# Nanobody replacements against a HigA antidote protein

The target was a bacterial HigA family addiction module antidote protein.

Target sequence: MLPKHREPSHPGEILQDILEGAEITQQEAADRMGMPFQRVNSIVRRRRGVTADTALLLSALTKTTPEFWLNVQSTWDLWHALRARGGKVPRIRAIA

Starting nanobody, numbered sequentially along the chain: EVQLVESGGGLVQAGGSLRLSCVASGITISGDVMAWYRQPPGNERDWVATIYEGNAAYADSVKGRFTVSRDNAKNTLYLQMNSLEPEDTATYYCWDYGAKIWGQGTLVTVSS

Co-folded model of the target and the binder:
Amino acid sequence: MLPKHREPSHPGEILQDILEGAEITQQEAADRMGMPFQRVNSIVRRRRGVTADTALLLSALTKTTPEFWLNVQSTWDLWHALRARGGKVPRIRAIA
Amino acid sequence: EVQLVESGGGLVQAGGSLRLSCVASGITISGDVMAWYRQPPGNERDWVATIYEGNAAYADSVKGRFTVSRDNAKNTLYLQMNSLEPEDTATYYCWDYGAKIWGQGTLVTVSS
């Protein structure tokens, strides 16, 4: 369910909390996942979303599931898509 | 009215256990990423654990001692705390990432 008046959390917020709690730097996370530091940093700073491939890597790193990350990302994406439409669901004649 | 209400805090001896509850009303938490945070006296709020569905991540300081879980039928988030240490003394807060709301907190005091 979309929040009516609040932007949901970006996956980067959750990633930052997890890395800080695990006492792992963004550089070490990047090294373990085989991705550039700038990609991890961009996710943490909310400049890049989590793709399916990134979700696989994040889930392996954090002992979560890819669905964990993808669902957080999808909530963010859906909220922004709805906001771009003025908060209104598209009016389309549905199939029977 | 949307709110999260923590309970189960109290005074416990080192080595003991407590189970905290966070009951949500006005929202359903079963689709949300949920977290526990704690604020030690005189310090900033620290992340403890995050859960989505049946998958959880934990701060290093609590791994192996704390377990987060949820009961969707009761719209409740739990934190089972075992082998408590004096440094676990804090006010514990429930956080809903989806709704971006905090609970009011429940105080846990661990004495030696």

All structures and changes in binding described here came from prediction, not from measurement.

## A57I

The CDR2 replacement A57I was predicted to leave binding about the same. Ala57 lay against the target's Ile18, and isoleucine also reached Thr64 and Phe68. Possibly offsetting this, the binder's Asn55 lost its hold on target Thr65, and Trp47 left target Gly21. The starting design remained the incumbent.

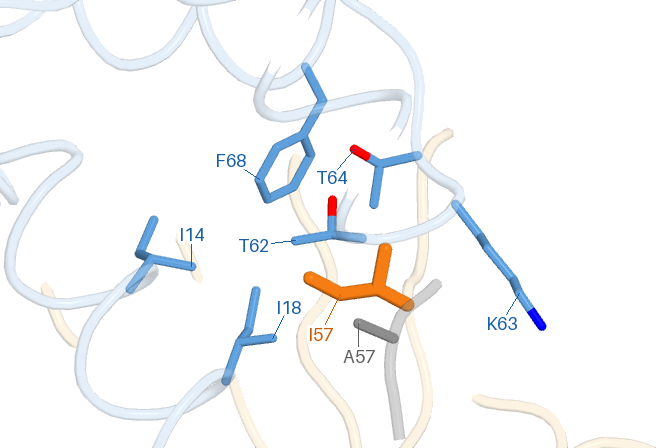
A57I near target Ile18, Thr64 and Phe68, with the old side chain gray, the new one orange and target residues blue. Here and below, any dashes link polar atoms that lie close in one sampled model; a bond that most other predictions lack is treated as absent in the text.

## V33Y and Y52W

Together, V33Y in CDR1 and Y52W in CDR2 were predicted to diminish binding sharply. Val33 had rested on target Ile14, and Tyr52 on Phe68 and Asn71. The discarded mutant could not be placed reliably, perhaps because one or both larger side chains crowded the interface.

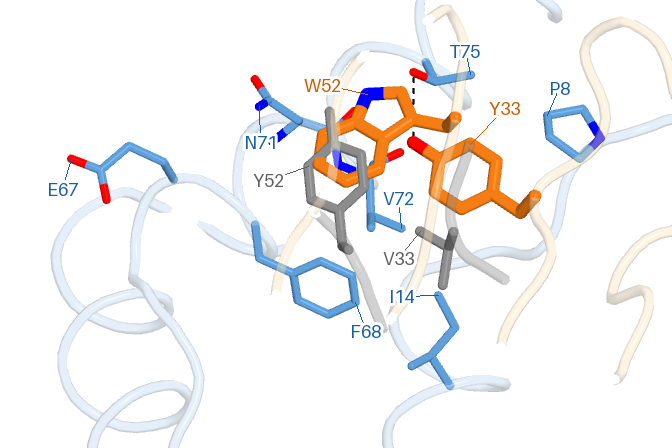
V33Y and Y52W near target Ile14, Phe68 and Asn71.

## A57R

A57R was predicted to diminish binding and was dropped. No dependable complex emerged, but a long, charged arginine plausibly suited the nonpolar surface at target Ile18 less well than alanine or isoleucine.

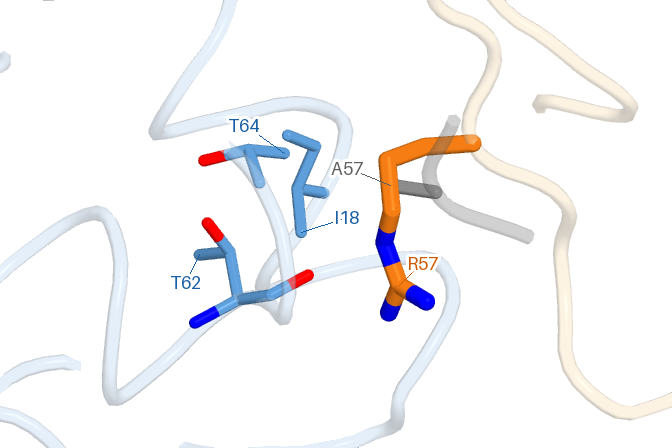
A57R beside target Ile18, Thr62 and Thr64.

## I51F and Y52R

With I51F and Y52R in CDR2, predicted binding fell steeply, and the incumbent stood. Ile51 had only grazed target Phe68, whereas Tyr52 lay against it. The mutant's placement was uncertain, so either the added bulk or the loss of aromatic packing could have been responsible.

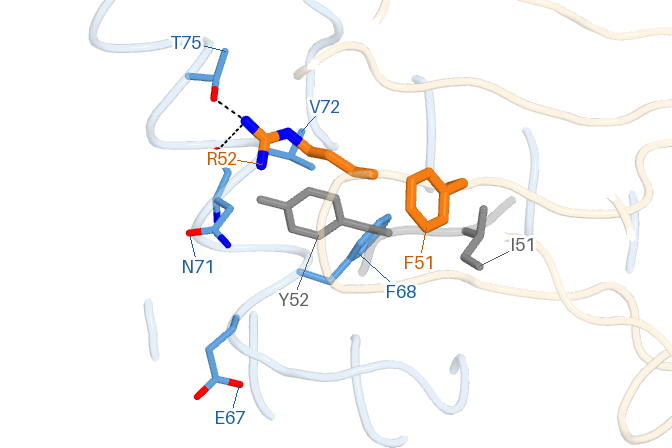
I51F and Y52R near target Phe68 and Asn71.

## Y52M and A99E

The pairing of Y52M with A99E in CDR3 was predicted to diminish binding and was rejected. The binder shifted: Met52 kept target Phe68 but traded Asn71 for Ile18 and Thr64, while Glu99, like alanine, scarcely reached Arg6. New contacts elsewhere apparently failed to compensate for binder Asn55 releasing target Thr65.

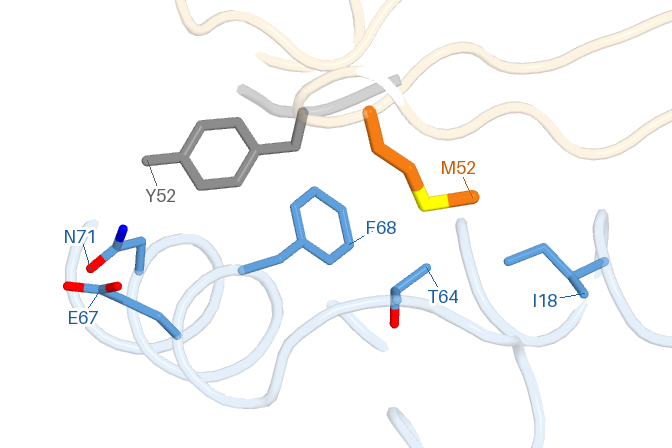
Y52M among target Ile18, Thr64, Phe68 and Asn71.

## Y52L and Y97G

Combining Y52L with Y97G in CDR3 was also predicted to diminish binding, leaving the incumbent in place. Tyr97 had lain against target Ser9 and hydrogen-bonded to Asp17. Removing both tyrosine rings probably cost packing, though the complex was too uncertain to show which mattered.

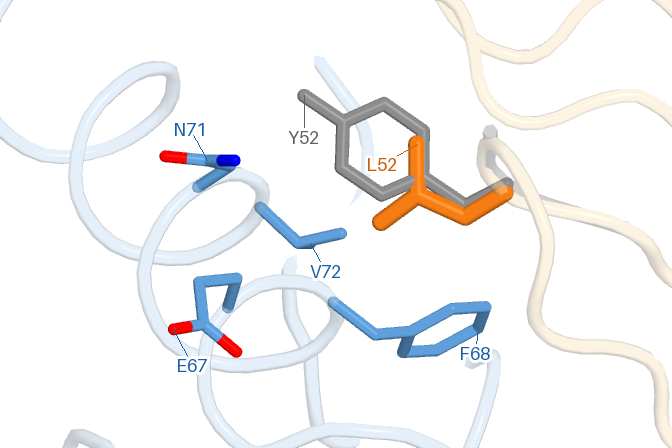
Y52L near target Phe68 and Asn71, with the mutant laid onto the earlier pose.

## T28D and G98S

T28D in CDR1 and G98S in CDR3 were predicted to boost binding, making this mutant the incumbent. Thr28 had lacked a steady partner, but the Asp28 backbone hydrogen-bonded to target Lys4 and Arg6. Where Gly98 had brushed target Pro8, serine packed against it and hydrogen-bonded to Arg6 and the Glu7 backbone. These gains on the basic N-terminal loop seemed to outweigh a lost bond between the Tyr97 backbone and target Ser9.

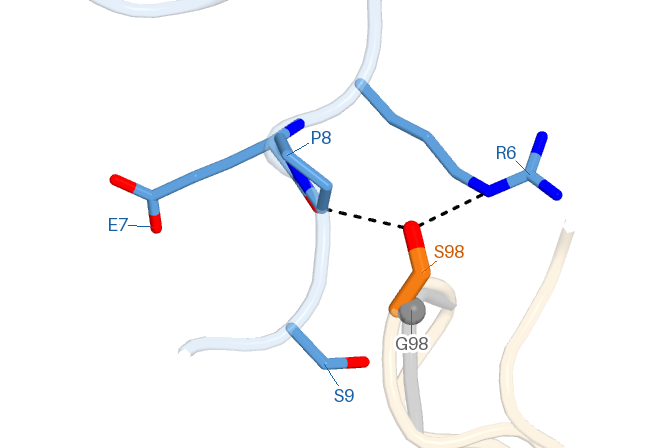
G98S beside target Arg6, Glu7 and Pro8, with the old binder laid onto the new pose.

## S30D and A99E

Adding S30D in CDR1 and A99E was predicted to diminish binding, so neither was kept. Asp30 preserved serine's backbone bond to target Lys4, and Glu99 formed a salt bridge with Arg6. However, binder Ser98 lost its bonds to target Arg6 and Glu7, suggesting that the new bridge displaced more useful interactions.

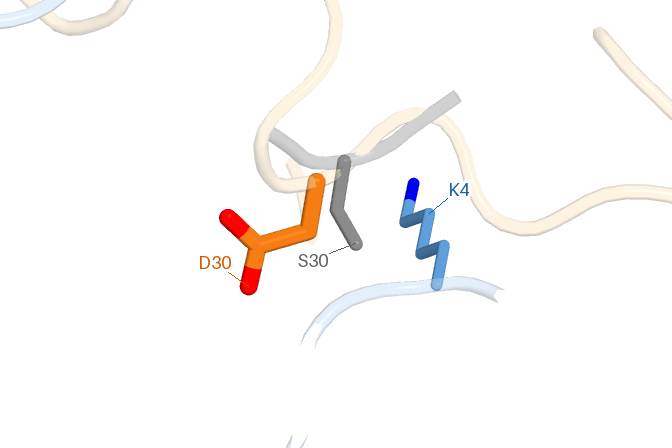
S30D beside target Lys4.

## V33A and N55E

A boost in binding was predicted for V33A with N55E in CDR2, and both entered the incumbent. Ala33 largely withdrew from target Ile14, while binder Thr50 settled against it, perhaps using the freed space. Glu55 retained asparagine's hydrogen bond to target Thr65 and its packing against Thr65 and Phe68. Neither replacement could be credited alone.

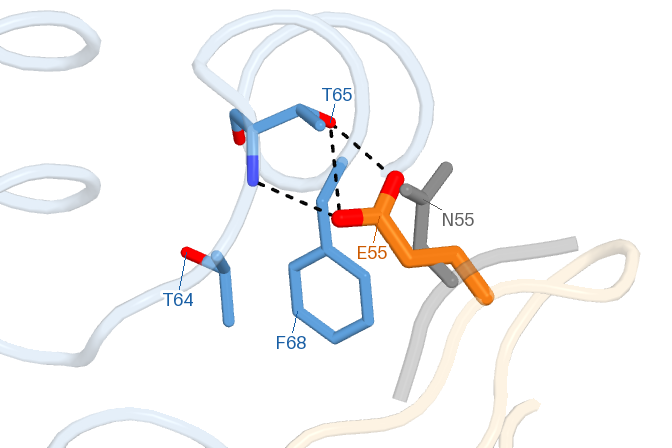
N55E beside target Thr64, Thr65 and Phe68.

## T50Y and Y97F

The mutant carrying T50Y in CDR2 and Y97F was predicted to diminish binding greatly and was set aside. Its position could not be established. Tyr50 may have overfilled threonine's place against target Ile14, and Phe97 lacked the hydroxyl with which tyrosine could bond to Asp17.

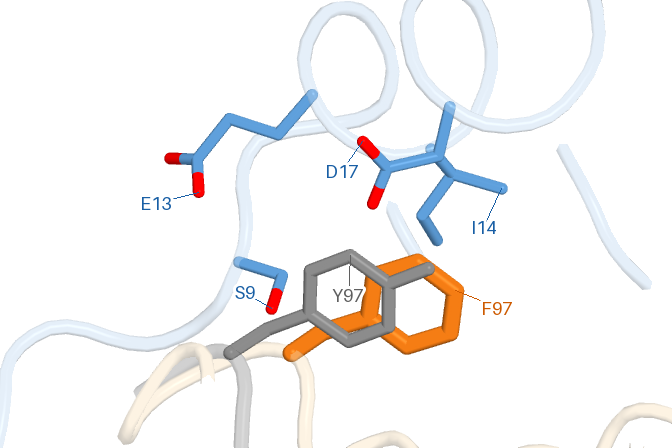
Y97F near target Ser9, Glu13, Ile14 and Asp17.

## D28W and A99Q

Predicted binding dropped heavily with D28W and A99Q, and neither went forward. Trp28 kept the backbone bonds to target Lys4 and Arg6, and Gln99 packed against Arg6 more than alanine had. The contacts did not explain the decline, although losing a negative charge near this basic loop may have contributed.

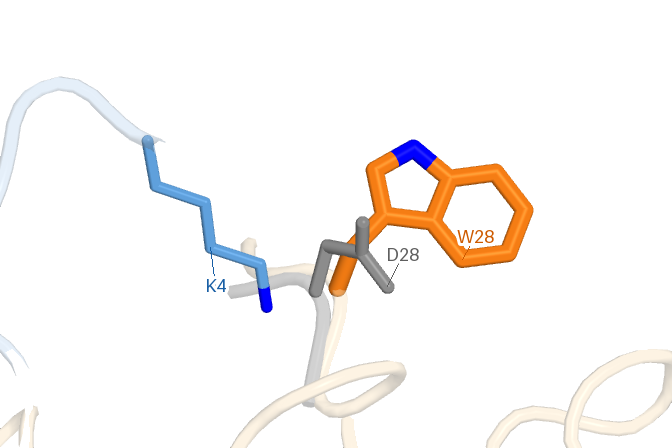
D28W beside target Lys4.

## E55N and Y97H

The reversion E55N, joined by Y97H, was predicted to diminish binding severely, and the incumbent held. Asn55 stayed against target Phe68 but lost Thr65. His97 still hydrogen-bonded to target Asp17, yet gave up tyrosine's packing along Ser9, Glu13, Ile14 and Asp17, hinting that the bond alone was insufficient.

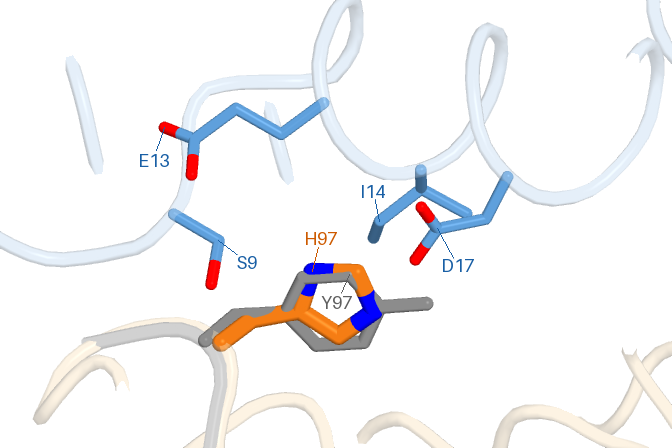
Y97H near target Ser9, Glu13, Ile14 and Asp17.

## Y52G and D96E

For Y52G with D96E in CDR3, a large loss of binding was predicted, and the mutant was rejected. Glycine surrendered tyrosine's packing against target Phe68, Asn71 and Val72 and its hydrogen bond to Thr75. Glu96 gained a salt bridge with target Arg6, but the binder shifted, and its Asp28, Ser30 and Asp32 all lost their links to target Lys4.

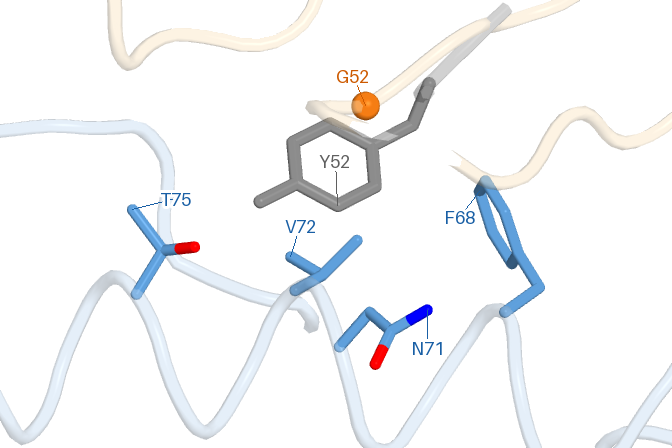
Y52G near target Phe68, Asn71, Val72 and Thr75.

## A57P

On its own, A57P was predicted to boost binding, and it joined the incumbent. Alanine by then only skimmed target Ile18 and Thr64, whereas proline packed against both and against Phe68. Binder Glu53 gained a hydrogen bond to target Asn71, and Glu55 reached Thr64. Isoleucine had touched the same patch in an earlier background without benefit, so proline's compact, rigid ring may have filled it without disturbing neighboring contacts.

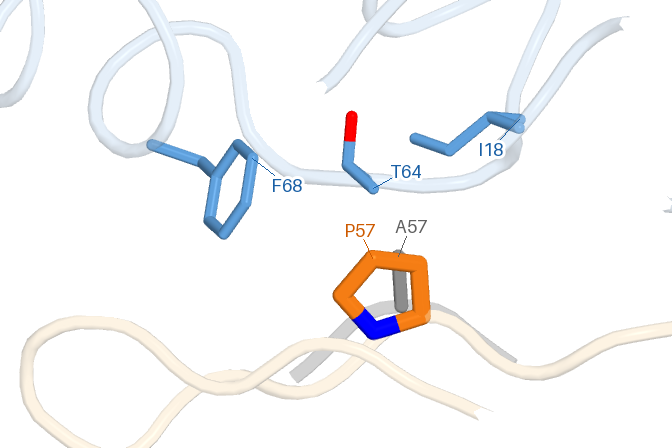
A57P against target Ile18, Thr64 and Phe68.

## I27M and A59P

I27M in CDR1 and A59P in CDR2 left predicted binding essentially unchanged and were not adopted. Both positions stayed peripheral, with 27 grazing target Arg6 and 59 grazing Gly21. A new salt bridge from binder Asp60 to target Lys63 brought no evident advantage.

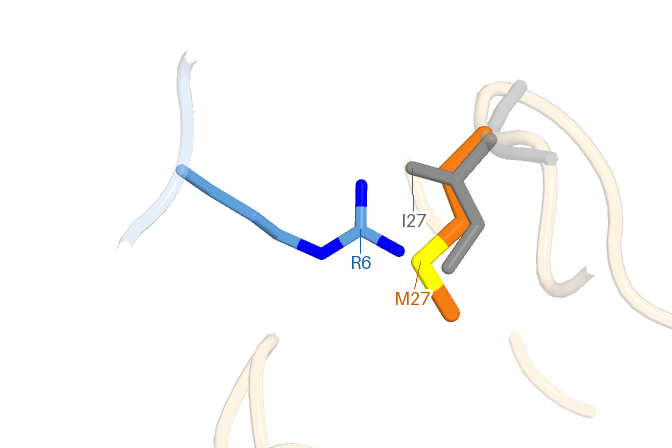
I27M near target Arg6.

## Y52F and E53Q

Little change in binding was predicted for Y52F and E53Q in CDR2, so the incumbent stayed. Phe52 kept the packing against target Phe68, Asn71 and Val72 but lost the hydrogen bonds to Thr75 and the Asn71 backbone. Gln53 still bonded to Asn71. Elsewhere, binder Asp60 bridged to target Lys63, and Glu55 left Thr64. The ring at 52 appeared more important than its hydroxyl.

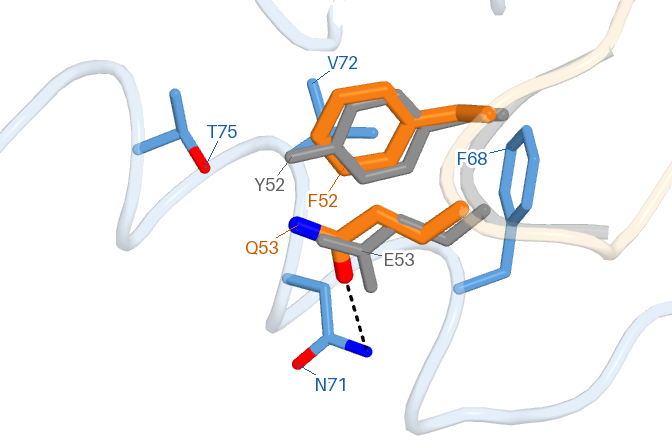
Y52F and E53Q beside target Phe68, Asn71, Val72 and Thr75.

## I29L and D32R

The CDR1 replacements I29L and D32R were predicted to diminish binding drastically and were discarded. Ile29 had been marginal, but Asp32 had formed salt bridges with target Lys4 and Arg6. Neither new residue held a steady contact, and the backbone bonds from binder Asp28 and Ser30 vanished. Repulsion between Arg32 and the basic loop was the likeliest cause.

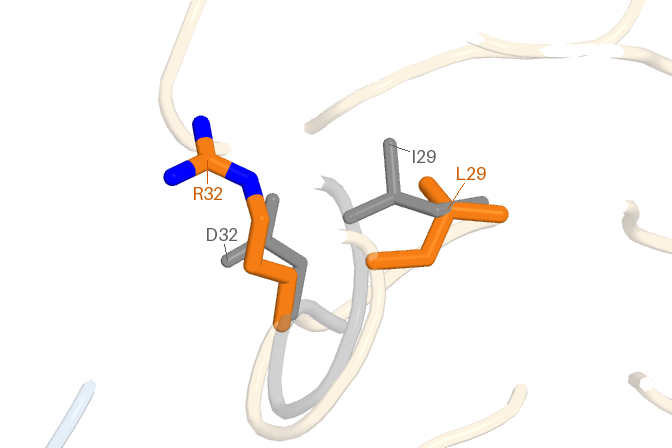
I29L and D32R, with the old binder laid onto the new pose and no target residue close enough to draw.

## The final design

The best design carried T28D, V33A, N55E, A57P and G98S. It was predicted to bind far better than the starting nanobody, with a confidently modelled interface.

Final sequence: EVQLVESGGGLVQAGGSLRLSCVASGIDISGDAMAWYRQPPGNERDWVATIYEGEAPYADSVKGRFTVSRDNAKNTLYLQMNSLEPEDTATYYCWDYSAKIWGQGTLVTVSS

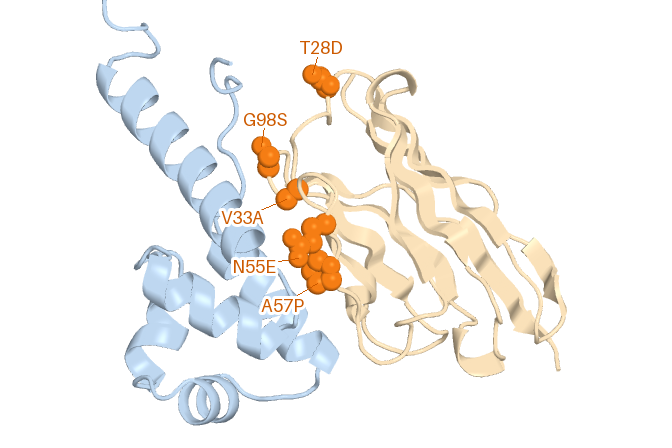
The final complex, with the target pale blue, the binder pale orange and the changed side chains as orange spheres.

## What the target wanted from a binder

At the target's Lys4–Pro8 loop, the predictions favored acidic and small polar partners: Asp32 and Asp96 for salt bridges, Asp28 and Ser30 for backbone bonds, and Ser98 for hydrogen bonding and packing. Around target Ile14, Asp17 and Ile18, they favored Tyr97, which both packed and bonded, and small residues at 33 and 50, with framework Tyr37 and Trp47 in support. Near target Thr65 and Phe68, they favored tyrosine or phenylalanine at 52, glutamate at 55 and proline at 57.

The predictions argued against arginine at 57 and, less certainly because the replacements came in pairs, against positive charge at 32, bulky rings at 28, 33 or 50, glutamate or glutamine at 99, and giving up the six-membered ring at 52 or tyrosine at 97. A new salt bridge did not appear worth the loss of established contacts.